Minibinder design against a Streptomyces serine/threonine protein kinase

Target sequence (possibly one domain of the kinase): MARGSRPPGGTPTASAGARVPRAFLGTWKGRVTAEAGAVDIPAGTFTVTLRGGAAGREVGRVVQHDILGNRICEDTLVLRTATADTLVTDGSASEASTGVCTGGTHTVTLRLGGGKLHYTSDDAAAGRPHATLDRAE

Starting binder: NEENLSPEEKKRRKEIVEKYLEEHRDEFIKAWSSITTEEERKRFEFILKQFAASGYRYILEKLEKAKQ

Predicted complex (target, then binder):
């Protein structure tokens, strides 16, 4: 009988109940681009605030401002999965939205790279908005 | 909301929208000219409403004139 190669019980596995890594935390801001017809156009600015938390919980918010500086849309982000450099979240408009916002739930992916936070969305009605965000704090 | 703004505030907002449109004019003209379906038009107008607020109608008016 071959000896087992498995470690003894009690070794924690970090993949279950993933949490937002520290490197994501804080406030990020940048210009938004959205698909309009055959091209992308500028679509205002996003402010993304990530406060942390575990999968299944609200971990942040995305606020869209118009070119006049007024807050128009606010989405909550509920964490689905996390790795060291990627968050996959469920985004949906919050009760605090005051402008024209898409309804329903859409996937928002946040990726760290090059000192930036890369935001992408699968929300086709909003033109699958995307942004490269700088840390604002 | 927009309907309750003073004439002075409406003018200020229009001027901001005009500056933004001029800074991105080629992108907006290219996007508007590439639209061939009503679904694409509604999406373009939705995006404009989100970032330009009440100024979106002014932007659309300018883009229509540029096509002529």
């Amino acid at each position: 009988m071959a000896r087992g190669s498995r470690p003894p019980g009690g070794t924690p596995t970090a993949s279950a109940g993933a949490r937002v890594p520290r490197a994501f935390l804080g406030t990020w801001k940048g210009r938004v681009t959205a698909e309009a017809g055959a091209v992308d156009i500028p679509a205002g600015t996003f402010t993304v605030t990530l406060r942390g938390g575990a999968a299944g919980r609200e971990v942040g918010r995305v606020v869209q401002h118009d070119i006049l500086g007024n807050r128009i849309c606010e989405d909550t982000l509920v964490l689905r999965t996390a790795t060291a450099d990627t968050l996959v979240t469920d985004g949906s408009a919050s009760e605090a939205s005051t402008g024209v916002c898409t309804g329903g739930t859409h996937t928002v992916t946040l990726r760290l790279g090059g000192g930036k936070l890369h935001y992408t969305s699968d929300d086709a009605a909003a033109g699958r908005p995307h942004a490269t965000l700088d840390r604002a704090e | 909301n927009e309907e309750n703004l003073s004439p002075e505030e409406k003018k200020r907002r229009k001027e901001i929208v005009e500056k933004y449109l001029e800074e991105h004019r080629d992108e907006f003209i290219k996007a508007w000219s590439s639209i061939t379906t009503e679904e694409e038009r509604k999406r373009f107008e939705f995006i404009l409403k989100q970032f330009a607020a009440s100024g979106y109608r002014y932007i659309l008016e300018k883009l229509e004139k540029a096509k002529q």

All structures and outcomes were computed rather than measured, with each mutation's effect inferred from a predicted complex.

Round 1. Swapping in R43M, F44R and F51N was predicted to leave a far weaker binder than the starting design, which remained the reference. In binder helix 2, R43 had rested against target A125 and G127, F44 against A36 and I41, and F51 against A43 and I67. The mutant had no reliable placement. Polar replacements for two phenylalanines plausibly suited this nonpolar surface poorly, but the three effects could not be separated.

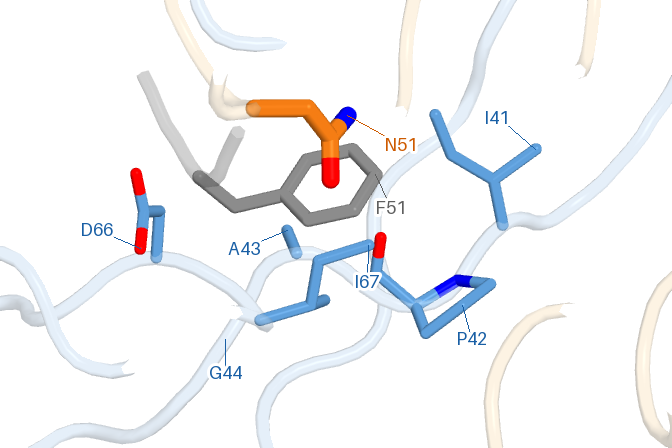
F51N beside target I41, P42, A43 and I67, with the old side chain gray, the new one orange and target residues blue. Throughout, dashed lines are the polar contacts of just the one model drawn; the description keeps to bonds found in a majority of the models.

Round 2. For F28Y, I47E and K49I together, modelled binding worsened sharply. Binder F28, in helix 1, had lain on target I41 and P42, while in helix 2 I47 met target A34, I41 and A43, and K49 only grazed V100. No dependable complex emerged. Burying a charge at position 47 could have been costly, although no mutation was isolated.

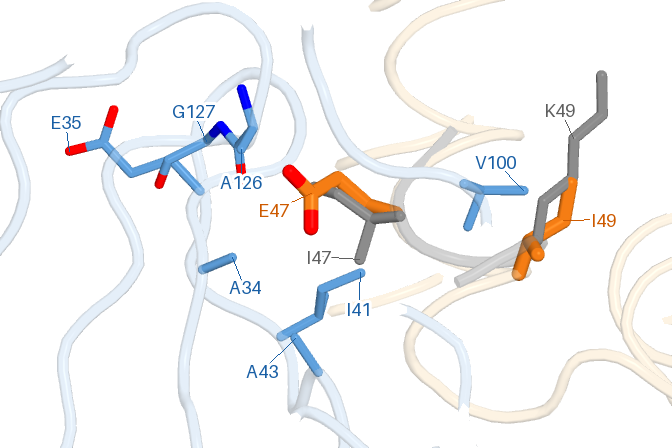
I47E and K49I with target A34, I41, A43 and V100.

Round 3. F28N, E40F and F46L appeared highly detrimental to predicted binding, and the binder's position became uncertain. The set removed two aromatic rings: F28 from target I41 and P42, and F46 from the target loop residues V100, C101, T102 and A126. Lost packing seemed a likely cause, whereas binder E40 had scarcely reached target G37.

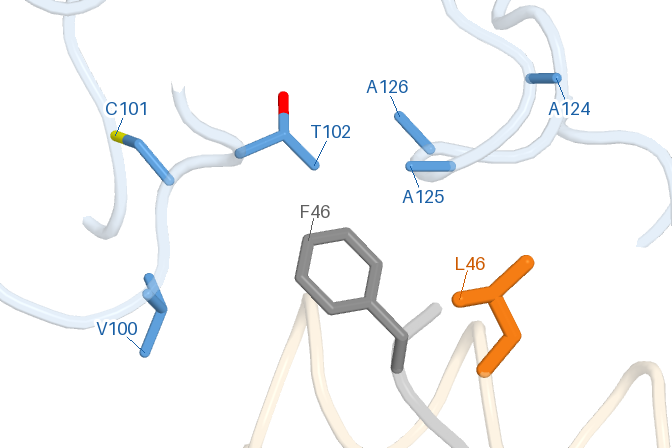
F46L with target V100, C101, T102 and A126.

Round 4. Introducing R13S was expected to give an equally good binder, and the reference was unchanged. Serine touched target L68 from helix 1 just as arginine had, suggesting that neither length nor charge was needed there.

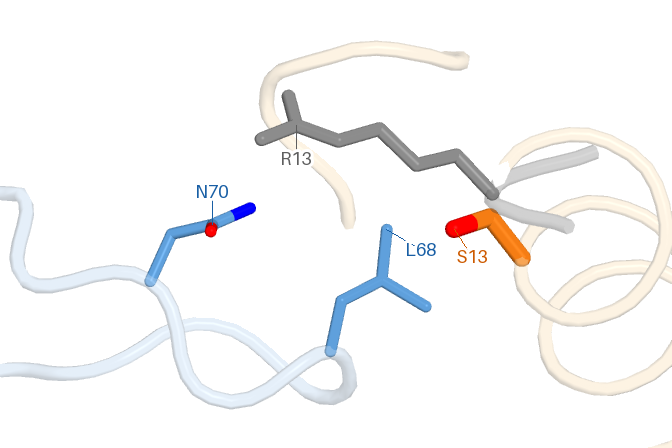
R13S near target L68 and N70.

Round 5. With I16S, F46W and Q50E, computed binding fell steeply. Binder I16, in helix 1, had covered target I67 and L68, and Q50, in helix 2, had hydrogen bonded to target Q64 and the V100 backbone. Serine offered less nonpolar surface, tryptophan demanded more room than F46, and glutamate lacked glutamine's hydrogen bond donor. Without a trustworthy structure, any of these could have been responsible.

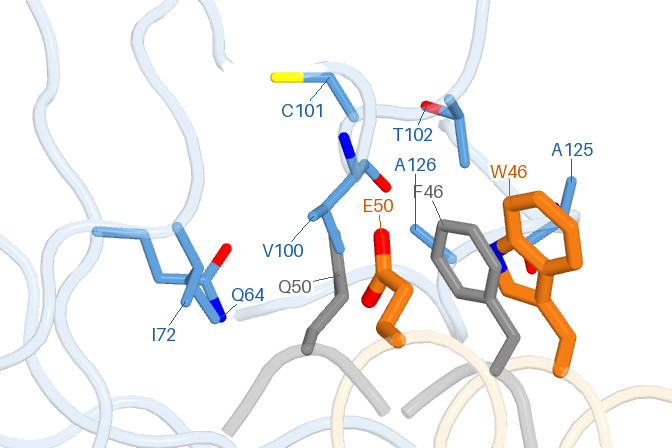
Q50E and F46W with target Q64, I72, V100, C101 and T102.

Round 6. F51L appeared beneficial to predicted binding and became the reference. Leucine kept the packing against target A43 and I67 and the main-chain hydrogen bond to I67, and it also reached P42. Binder A52 gained contact with I67, and binder R43 traded packing on target A125 for a hydrogen bond to the A124 backbone. The smaller, branched side chain may have let the helix sit more snugly.

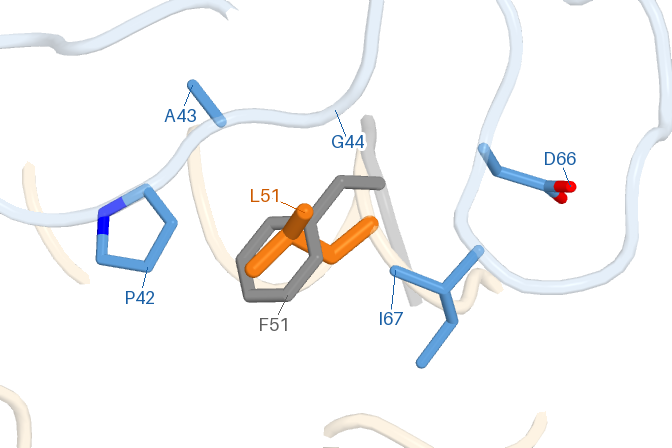
F51L among target P42, A43, D66 and I67.

Round 7. Swapping in I47L was predicted to leave binding about the same, and it was not kept. Leucine retained the target strand residues A34 and I41 but lost A43, while binder L51 lost its packing on I67. The site apparently accepted either aliphatic shape.

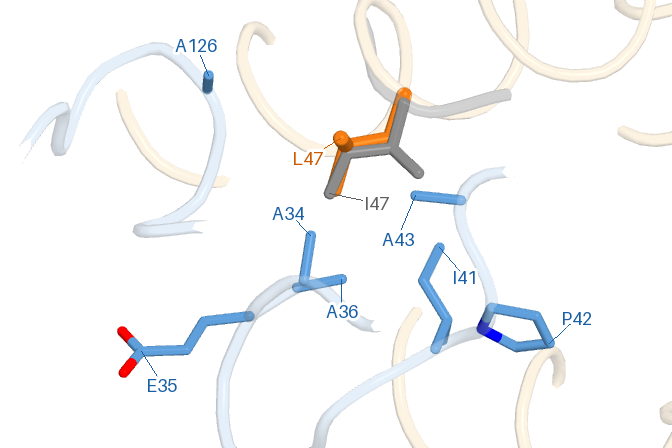
I47L with target A34, I41 and A43.

Round 8. For K49W, modelled binding held and the reference stood. Tryptophan, like lysine in the reference, leaned on target V100 alone, so the larger ring found no new partner. Binder F46 lost target C101 and Q50 lost its hydrogen bond to Q64, with no evident net cost.

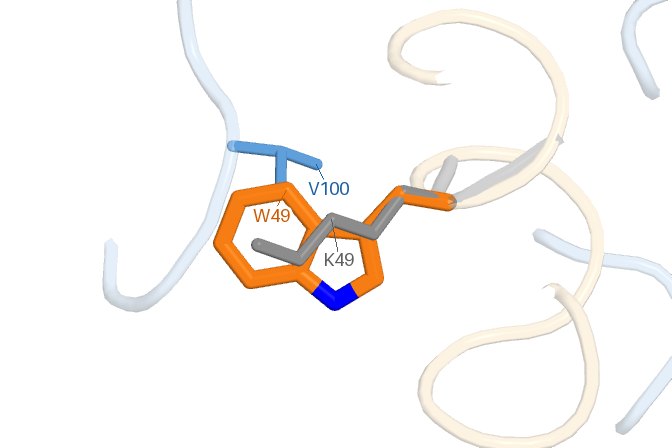
K49W beside target V100.

Round 9. R43M, now on its own, appeared detrimental to predicted binding and was dropped. Methionine kept target G127 and added A36, but its side chain could not donate arginine's hydrogen bond to the A124 backbone. The added nonpolar contact presumably did not make up for the lost polar group.

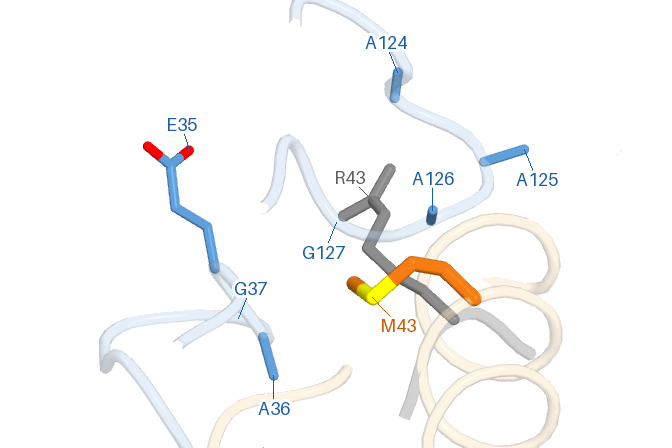
R43M with target A36, A124 and G127.

Round 10. Introducing K49N was expected to give an equally good binder, leaving the reference as it was. Asparagine still touched target V100. With charged, aromatic and small polar residues faring alike, position 49 seemed to be a permissive edge of the interface.

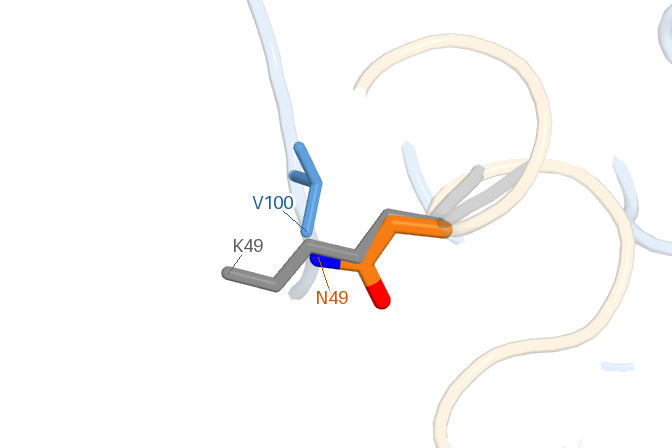
K49N beside target V100.

Round 11. With A31L, Q50I and L51Y, computed binding worsened, and the set was discarded. Binder L31, in helix 1, made firmer contact with target A36 and V39, but I50 gave up both of glutamine's hydrogen bonds. Y51 left target P42 for A34 and A126, hydrogen bonding to the latter's backbone. The whole binder shifted, and F28 also lost P42. The new contacts apparently did not compensate, though no single mutation could be blamed.

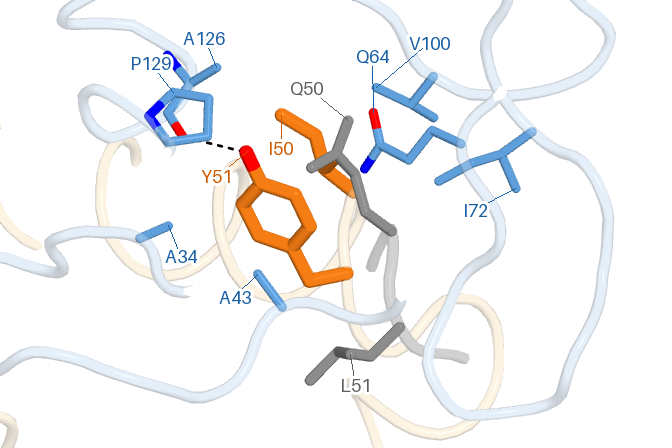
L51Y and Q50I with target A34, A43, Q64, V100 and A126.

Round 12. Y20E appeared highly beneficial to predicted binding and joined F51L in the reference. Glutamate, in helix 1, kept tyrosine's contacts with target P42 and I67. Binder Q50 added packing against Q64, and the backbone of binder A53 hydrogen bonded to target D66. These modest changes did not fully explain the gain, and attraction to the nearby target R31 may have contributed.

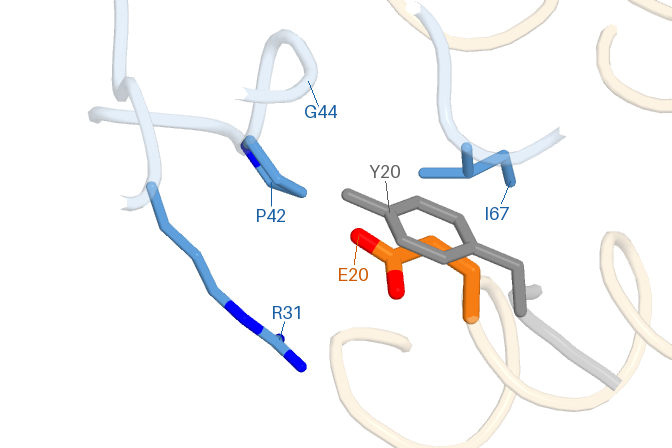
Y20E with target R31, P42 and I67.

Round 13. Swapping in F28Y alone was predicted to leave a far weaker binder, and it was rejected. The ring still lay on target I41 and P42, but the Q50 packing and A53 hydrogen bond gained in round 12 disappeared. The added hydroxyl may have been poorly accommodated on this nonpolar patch, which could also have contributed in round 2.

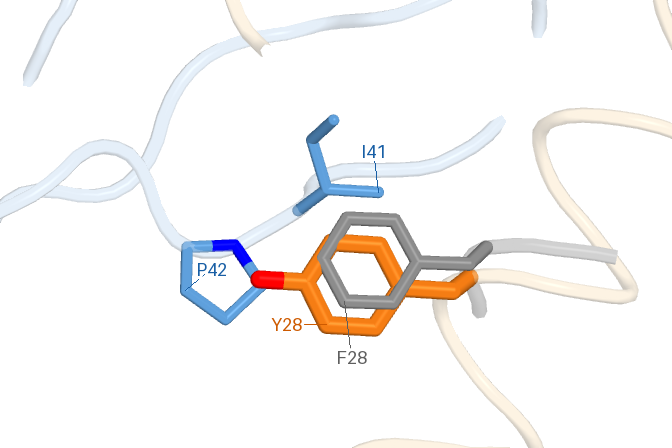
F28Y against target I41 and P42.

Round 14. For E20M, E27K and Q50H, modelled binding worsened and the reference stood. H50 reproduced glutamine's contacts, M20 still met target P42 and I67, and K27, like E27, only brushed target V39, D40 and I41. The contacts therefore explained little. Losing the negative charge at binder position 20 would fit round 12, but that mutation was not tested alone.

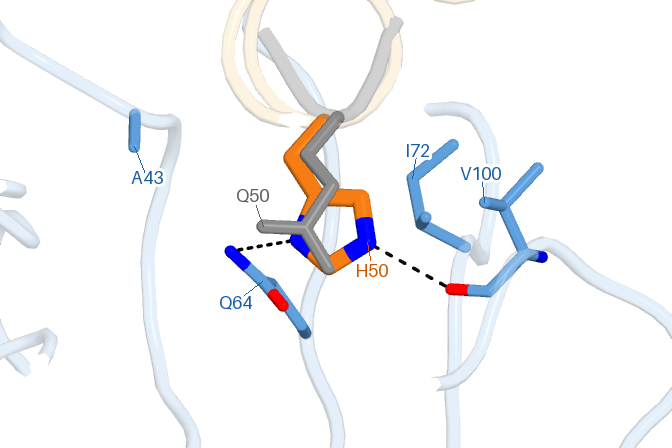
Q50H with target Q64, I72 and V100.

Round 15. R13Q appeared inconsequential for predicted binding and was not adopted in this round. Glutamine touched target L68 as arginine and serine had, again suggesting a tolerant position.

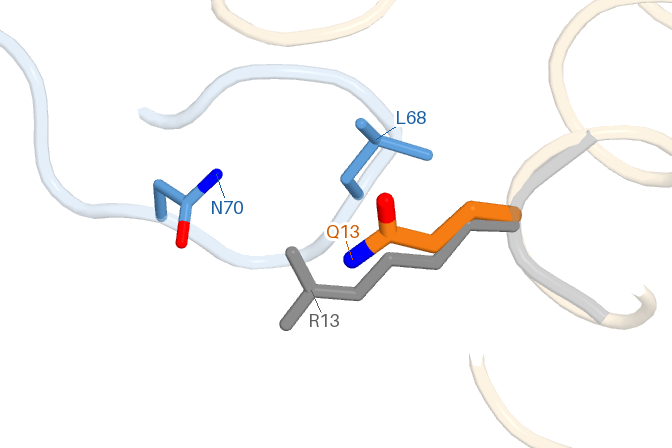
R13Q near target L68 and N70.

Round 16. Introducing R13Q, A53L and G55L was expected to give a stronger binder, and all three were kept. In the loop after binder helix 2, L53 preserved the backbone hydrogen bond to target D66 and added packing on V100. L55 reached target L68, where glycine had made no lasting contact, and binder A52 moved from I67 to L68. Since R13Q alone had been neutral, the gain probably came from one or both leucines covering more nonpolar surface.

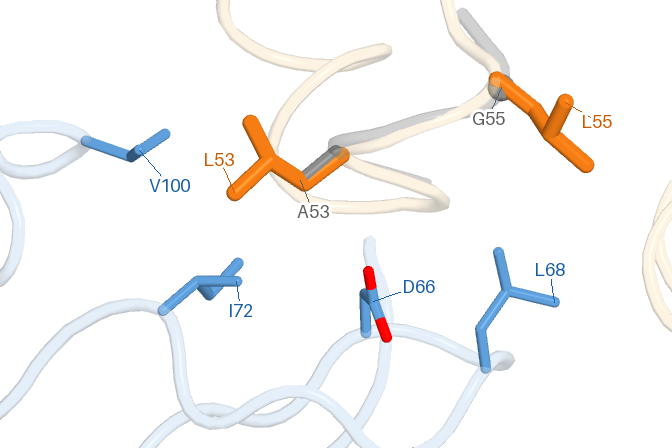
A53L and G55L with target D66, L68 and V100.

The best design carried R13Q, Y20E, F51L, A53L and G55L. It was predicted to bind far better than the start, with a confidently modelled interface in which binder E20 formed a salt bridge with target R31.

Final binder: NEENLSPEEKKRQKEIVEKELEEHRDEFIKAWSSITTEEERKRFEFILKQLALSLYRYILEKLEKAKQ

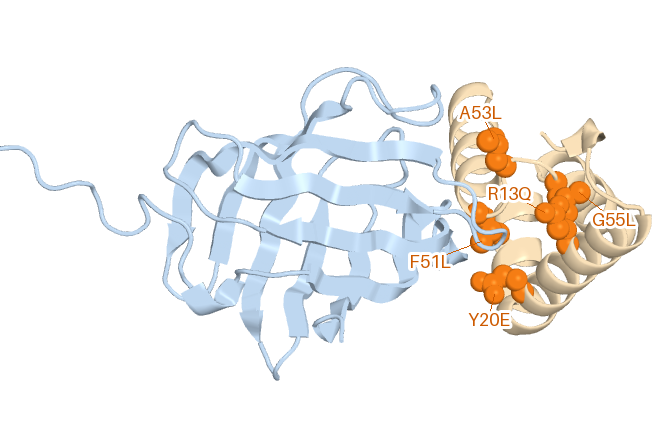
The final complex, with the target pale blue, the binder pale orange and side chains that differ from the start as orange spheres.

The predictions favored nonpolar cover for the target's strands and adjoining loops. Binder F28, F44, I47 and L51 covered the strand patch of target A34, A36, I41, P42 and A43, with leucine preferred to phenylalanine at 51 and tolerated at 47. Binder I16 and L55 covered the target's I67–L68 loop, while F46 and L53 met V100. The evidence for positions 16, 44, 46, 53 and 55 came only from combined mutations.

Among polar residues, the predictions favored glutamate at binder position 20, facing target R31, and arginine over methionine at 43, although its bond to A124 was absent from the final model. They were also consistent with keeping Q50 to hydrogen bond with target Q64 and the V100 backbone. Binder positions 13 and 49 accepted varied side chains. The clearest change to avoid was tyrosine at 28, and sets that put polar or charged residues into the nonpolar contacts were also strongly disfavored.